# Designing a minibinder against a DUF4314 protein

The target, a DUF4314 domain-containing protein from the Parcubacteria group: MPTFLSDVPWEKLRVGQKVRSVLGNIGIITKLFMDRGEPTIEIRWEGIEHSSVIYHYWGEHIIFEEKL

The starting design, a 93-residue minibinder: SSVSIRSLVIVVLGAKNGVAEILVEADRPASAEDIRRVLERAGLEVISAKLRRRGPRPYYNVFLRVRSIDELYEVAERKRRSGRHLHFRQAPQ

This is the structural model for those sequences.
């Protein structure tokens, strides 16, 4: 059973960890920061020029590829 | 009335096999069908749209038929002049 990014405790997330979109695109966490009090994640997706910036809780559709 | 949304914030999660996955946040409450209509009026082909979180700034998971990710950015640029804005939430490399 896959682990979703939103299910990983914020304090366990690290820059460099691998994620996967539902479509199978591979992403790498490139930044972790607080945006107006909200845990926020920057992800660089394979083959895409710009990184995506999402709130941690938006990660319910993003697979966490690392073992905890 | 129909749709009162003035702007959508879009985060791209990637594209594969002519399908793009995006997350969308609206600036006010709206149904998934309202989001589909806004995106279709902007020239995007919506495969599905699903409300993920209700509230004053709801968000949705949306799948689009696209030729490339660049198509999405071109649509956003075109719509800037119409008063309805598609804003991509991204950072430079």
């Amino acid at each position: 059973m896959p682990t979703f990014l939103s299910d990983v405790p914020w304090e366990k997330l690290r820059v460099g960890q691998k994620v996967r979109s539902v479509l199978g695109n591979i992403g790498i966490i490139t930044k972790l920061f607080m945006d107006r009090g909200e845990p926020t994640i920057e992800i660089r997706w394979e083959g895409i020029e710009h990184s995506s910036v999402i709130y941690h809780y938006w990660g319910e559709h993003i697979i966490f590829e690392e073992k905890l | 009335s129909s749709v009162s949304i003035r702007s959508l914030v879009i985060v791209v999660l990637g594209a594969k096999n002519g399908v793009a996955e995006i997350l969308v946040e609206a600036d006010r409450p709206a149904s998934a069908e309202d989001i589909r209509r806004v995106l279709e009026r902007a020239g995007l082909e919506v495969i599905s749209a699903k409300l993920r979180r209700r509230g004053p700034r709801p968000y949705y998971n949306v799948f689009l038929r696209v030729r490339s990710i660049d198509e999405l950015y071109e649509v956003a640029e075109r719509k800037r002049r119409s008063g309805r804005h598609l804003h991509f939430r991204q950072a430079p490399q």

At the site, binder strand 1 lay against target S52 and strand 5 against target S51 and V53. Other side chains reached target L23 and a helical patch of Y57, W58, E60 and H61. Residues below are the binder's unless marked as the target's. All structures and effects on binding were computed, not measured.

## Trial 1: Y59Q

Y59, in strand 4, rested against target Y57 and W58 and hydrogen-bonded to target E60. Predicted binding was impaired, and no reliable pose emerged. Glutamine can hydrogen-bond, but probably could not replace the ring's contact with this aromatic patch.

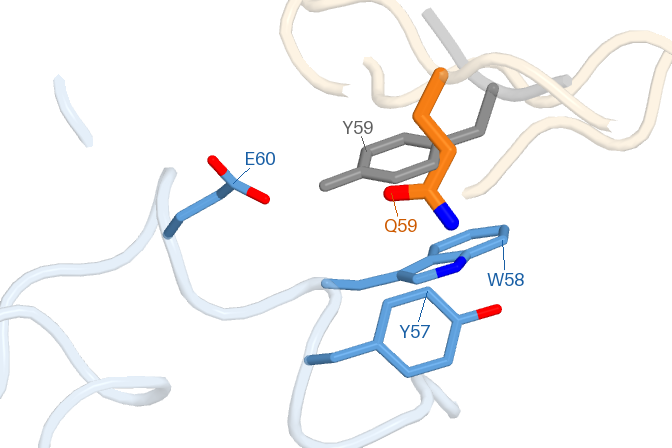
Y59Q near target Y57, W58 and E60, with the old side chain gray, the new one orange and target residues blue. These views use one predicted model apiece and draw its polar contacts as dashes; the discussion ignores those that don't recur across predictions.

## Trial 2: V12L

V12, in strand 1, made a backbone hydrogen bond to target S52. The substitution was likely a major setback, leaving the complex unresolved. Leucine offers the same backbone groups, so its greater length or weaker preference for strands may have been responsible.

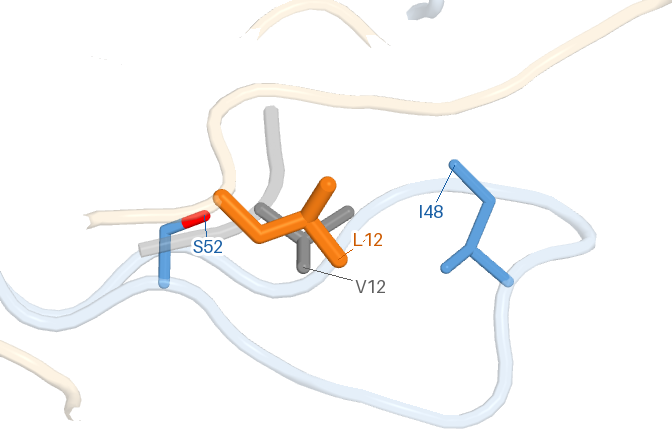
V12L near target I48 and S52.

## Trial 3: A15E+V19A+R89M

A15 grazed target L23 and N25, and V19 leaned on target L23. R89 formed a salt bridge with target D35, contacted target V53 and Y55, and made a backbone hydrogen bond to that valine. The variant looked like a much worse binder than the working design and could not be placed reliably. Methionine cannot form the salt bridge, though the other substitutions may have contributed.

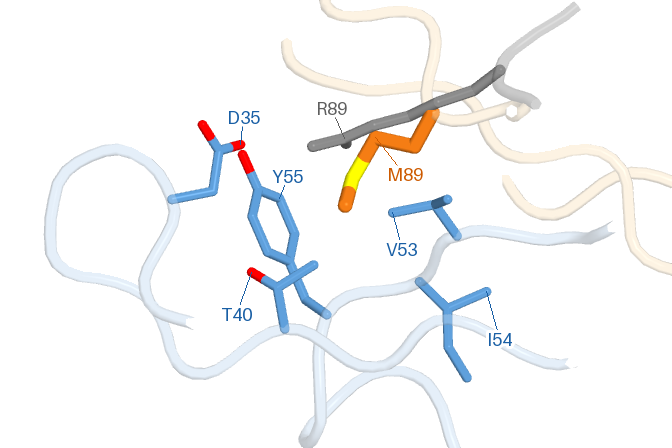
R89M near target D35, V53 and Y55.

## Trial 4: E21W+Y59Q+R89F

E21 lay against target V22 and L23, Y59 against the aromatic patch, and R89 beside target D35. The combination was predicted to strongly disfavor complex formation, and no dependable pose appeared. It fared worse than Y59Q alone, suggesting a further cost from the bulky tryptophan, the lost arginine or both.

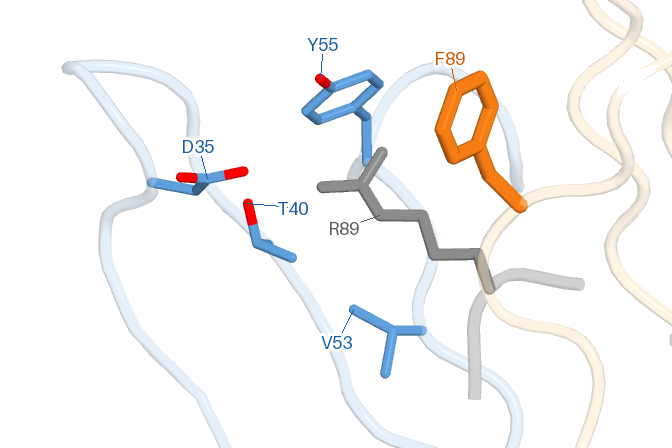
R89F, overlaid on the earlier pose, near target D35, V53 and Y55.

## Trial 5: H87R

H87, in strand 5, had no lasting contact with the target. The binder ended up binding far better in the prediction, and this became the working design.

Arginine made no lasting contact either. Elsewhere, K16 gained a hydrogen bond to the backbone of target G24, and L23 reached target H61. L13 lost target W45, E21 slipped from target V22, and R52 lost its hydrogen bond to target H61. The effect was presumably indirect, since these shifts do not explain its size.

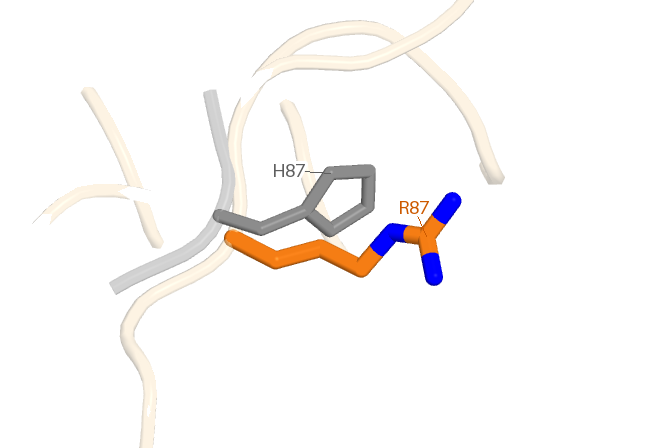
H87R, with no target residue close enough to draw.

## Trial 6: L13D+A15G+E25Q

L13 nestled against target H61 and I62, the backbone of A15 hydrogen-bonded to target N25, and E25 touched target W58. With these substitutions, predicted binding declined sharply and the pose became uncertain. Burying aspartate beside isoleucine could be costly, and glycine could loosen the strand, but neither was tested alone.

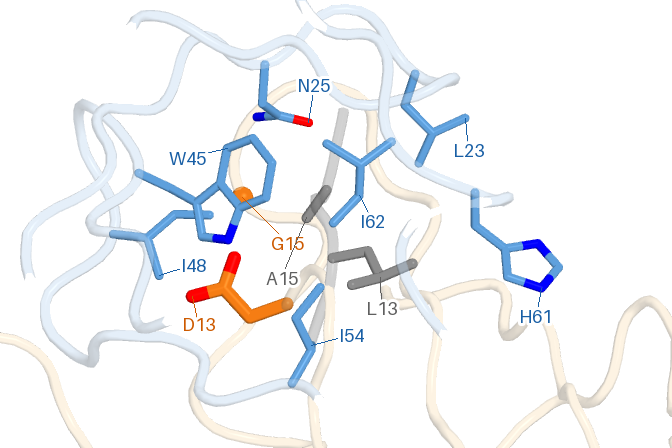
L13D and A15G, overlaid on the earlier pose, near target N25, H61 and I62.

## Trial 7: Y59L+Y73V+R89K

Y59 met the aromatic patch, Y73 in helix 2 lay against target H50, and R89 paired with target D35. A large impairment of binding was predicted, with no trustworthy pose. Lysine kept the positive charge, but that was not enough in a variant that also lost both rings.

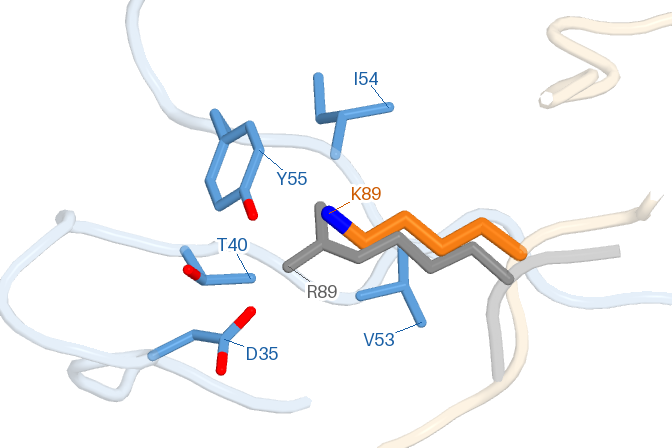
R89K near target D35, V53 and Y55.

## Trial 8: L13F+N61G+Y73L

L13 contacted target H61 and I62, N61 also touched target H61, and Y73 met target H50. The set was likely a severe setback and gave no settled complex. Crowding by phenylalanine, a strand loosened by glycine and the missing tyrosine were all plausible causes.

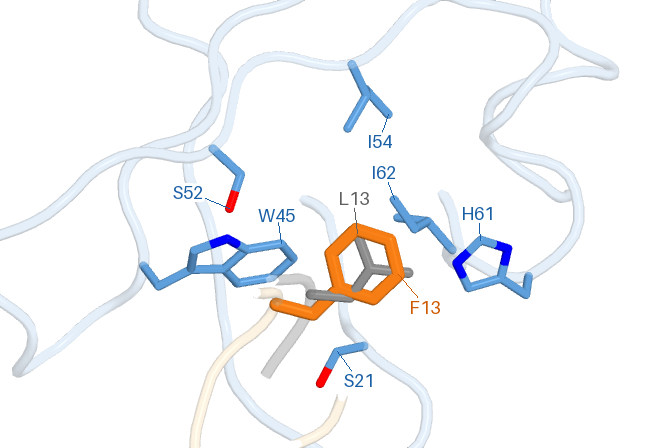
L13F near target W45, H61 and I62.

## Trial 9: Y73S

This substitution changed only the tyrosine resting on target H50. The variant looked like a far weaker binder in the model. Serine made no lasting target contact, while L23 lost target H61 and A91 lost target E42. A large ring here probably helped seat the wider interface.

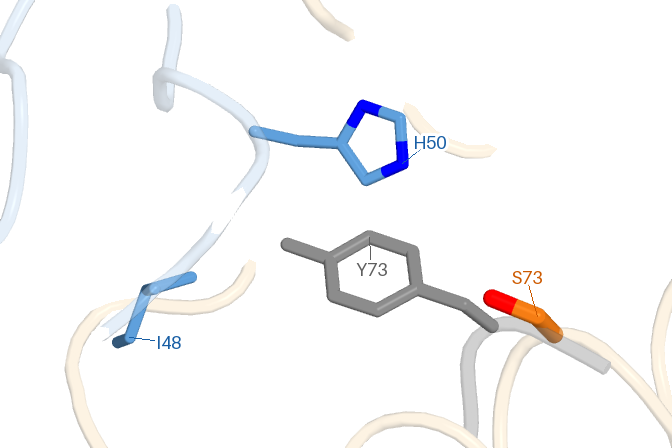
Y73S near target I48 and H50.

## Trial 10: L51F+I69L+K79E

Neither L51 in strand 3 nor I69 and K79 in helix 2 touched the target consistently. Together the substitutions likely favored complex formation, and they were carried forward.

Of the new residues, only L69 reached the target, at I48. Nearby in the complex's new contacts, R54 met target E60, P56 met target Y57, and R57 hydrogen-bonded to target Y55. V11 lost target I54, and the hydrogen bonds from K16 to target G24 and R53 to target Y57 disappeared. Leucine against isoleucine is a sensible hydrophobic match, but the credit could not be divided.

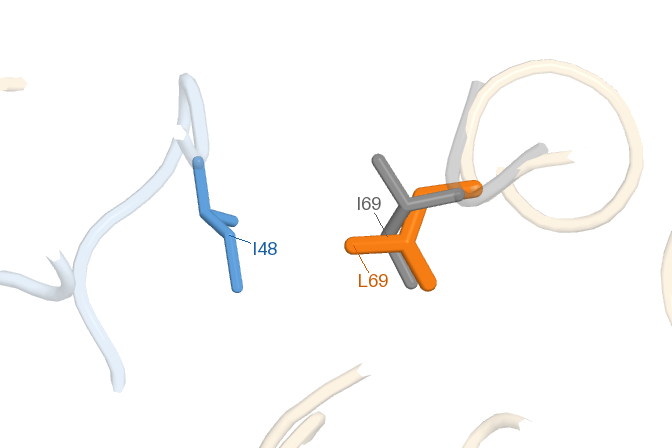
I69L near target I48.

## Trial 11: Y59W+L69F+Y73F

Y59 now contacted target Y57, W58 and H61 and hydrogen-bonded to target E60 and H61. L69 touched target I48, and Y73 target H50. The binder ended up with weaker predicted binding.

W59 stayed on the aromatic patch but lost tyrosine's hydrogen bonds, and R57 lost its own to target Y55 and Y57. F73 kept target H50, and F69 touched both target I48 and H50. The lost polar contacts may have outweighed the gains, which included a salt bridge from E25 to target R36.

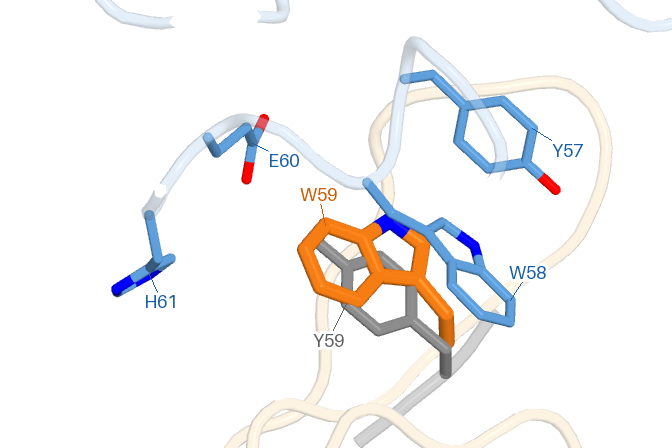
Y59W near target Y57, W58, E60 and H61.

## Trial 12: Y59L+N61A+Q90P

Y59 and N61 both touched target H61, while Q90 lay against target H50. When these substitutions entered the working design, modelled binding fell steeply and no convincing pose remained. Besides the loss of the tyrosine, proline may have distorted strand 5, since it lacks a backbone NH.

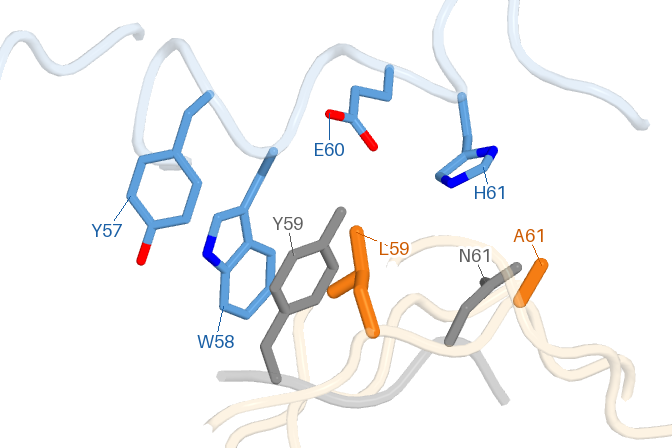
Y59L and N61A near target Y57, W58, E60 and H61.

## Trial 13: R52K+L69Y+A91N

R52 formed a salt bridge with target E60 and touched target H61. L69 met target I48, and A91 brushed target E42, H50, S51 and V53. No net effect on binding was predicted, so the working design stayed.

K52 kept target H61 but lost the salt bridge, and Y69 kept target I48. N91 hydrogen-bonded to target E42 and, backbone to backbone, to target S51. Gains and losses may have cancelled.

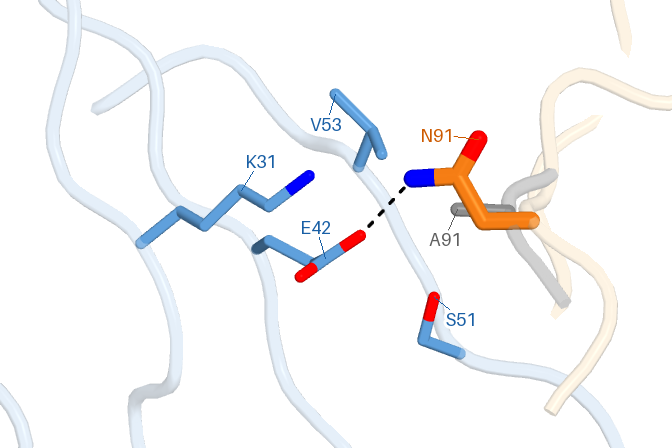
A91N near target E42, S51 and V53.

## Trial 14: A20M

A20, in strand 2, only skimmed target L23. The substitution was likely a wash and was not kept. Methionine came no closer to a firm contact, so its extra length apparently added little. L69 also lost target I48.

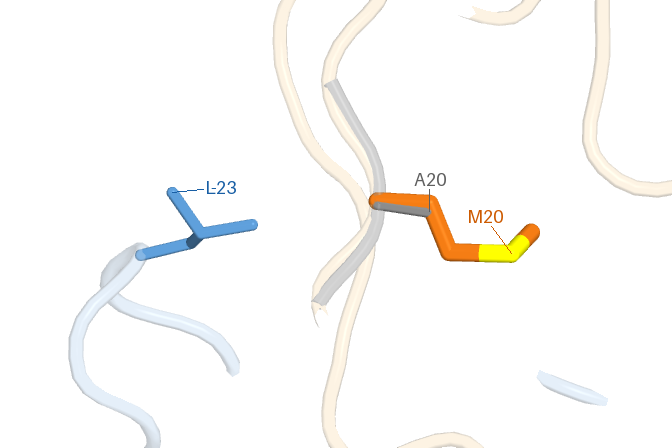
A20M near target L23.

## Trial 15: V3A+G55A+L69W

V3 had no regular target contact, G55 grazed target Y57 from a loop, and L69 touched target I48. The variant looked like a better binder in the prediction and became the working design.

W69 spread across target N25, W45 and I48, while neither alanine added a contact. L13 firmed up against target H61 and R54 reached target Y57, though V11, R52 and F63 lost contact with target S52, H61 and L23, respectively. The broad indole ring was a plausible source of the gain, but was not tested alone.

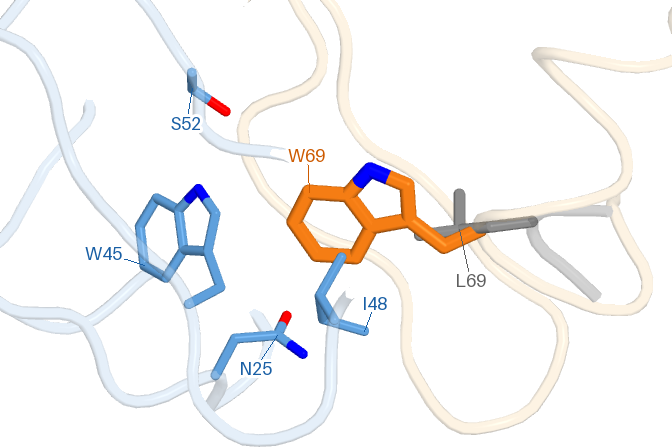
L69W near target N25, W45 and I48.

## Trial 16: E21R+A55L+R89Y

E21 lightly touched target V22, L23 and H61, and A55 skimmed target Y57. R89 paired with target D35, lay along target V53 and Y55, and hydrogen-bonded to that tyrosine. The combination likely disfavored complex formation strongly.

The pose shifted. R21 reached target H61 and L55 remained marginal, but Y89 only brushed target D35 and V53, and W69 lost target N25. Losing arginine's charge and reach may have unseated the binder, although the other substitutions could share responsibility.

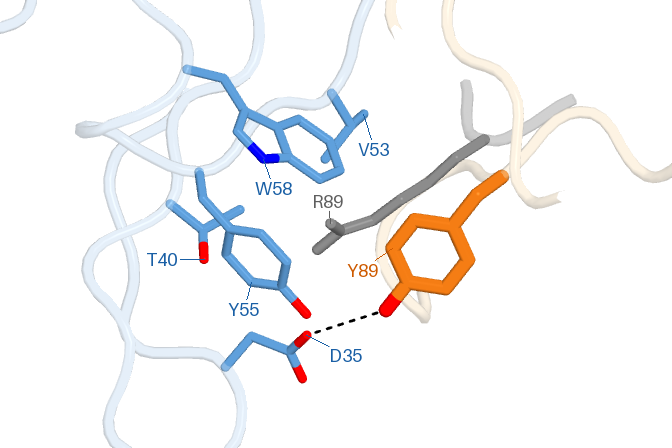
R89Y near target D35, V53 and Y55.

## Trial 17: A55S

A55 sat at the fringe of target Y57. The binder was predicted to bind about as well as before, and alanine was retained. Serine was equally peripheral, which probably explained the tolerance. New contacts from P92 to target K31 and F33 brought no net benefit.

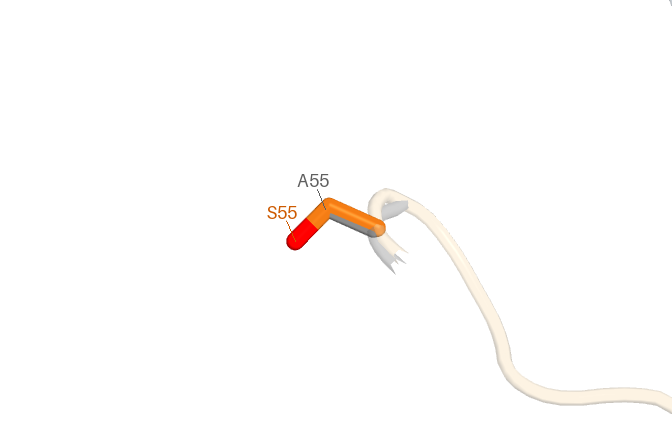
A55S, with no target residue close enough to draw.

## Trial 18: G14E+P56I+R57P

G14 lay just within reach of target S21, L23 and N25, and P56 rested on target Y57. R57 hydrogen-bonded to target Y55 and, through the backbone, to target Y57, while sitting near the like charge of target R36. With these substitutions, computed binding dropped sharply and the binder had no clear placement. Glutamate may not have fitted glycine's space, and moving the proline may have reshaped the loop.

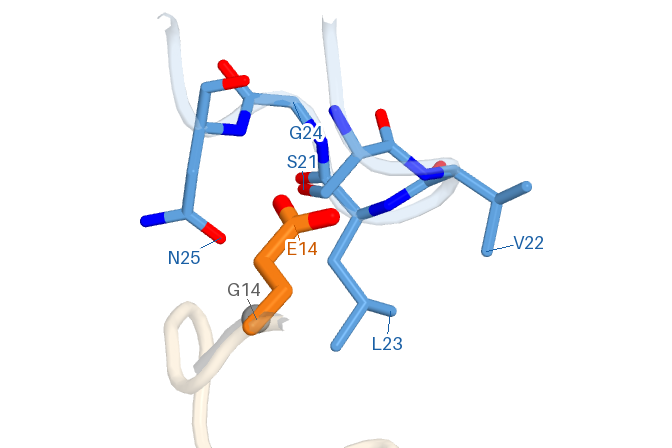
G14E, overlaid on the earlier pose, near target S21, L23 and N25.

## The final design

The best design came from trial 15 and carried V3A+L51F+G55A+I69W+K79E+H87R relative to the start. It was predicted to bind far better, with a confidently modelled interface.

Its sequence: SSASIRSLVIVVLGAKNGVAEILVEADRPASAEDIRRVLERAGLEVISAKFRRRAPRPYYNVFLRVRSWDELYEVAERERRSGRHLRFRQAPQ

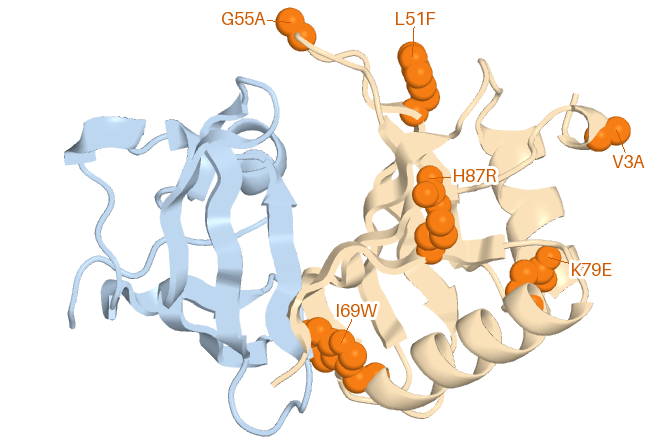
The final complex, with the target pale blue, the binder pale orange and side chains that differ from the start as orange spheres.

## What this target wants

The predictions favored tyrosine at 59, with its ring against target Y57 and W58 and hydrogen bonds to target E60 and H61. They also favored a ring at 73 against target H50, valine at 12 beside target S52, and arginine at 87, although that residue made no lasting target contact.

Evidence from combined substitutions was less direct. It pointed to arginine at 89 for target D35 and Y55, leucine at 13 for target H61 and I62, and a large hydrophobic side chain at 69 for target I48, with tryptophan also reaching target N25 and W45. Methionine at 20 and serine at 55 were tolerated without predicted gain.

The clearest substitutions to avoid were V12L, Y73S and Y59Q. Every variant that replaced Y59 or R89 lost predicted binding, as did the combinations that put charge at positions 13 to 15 or a new proline at 57 or 90.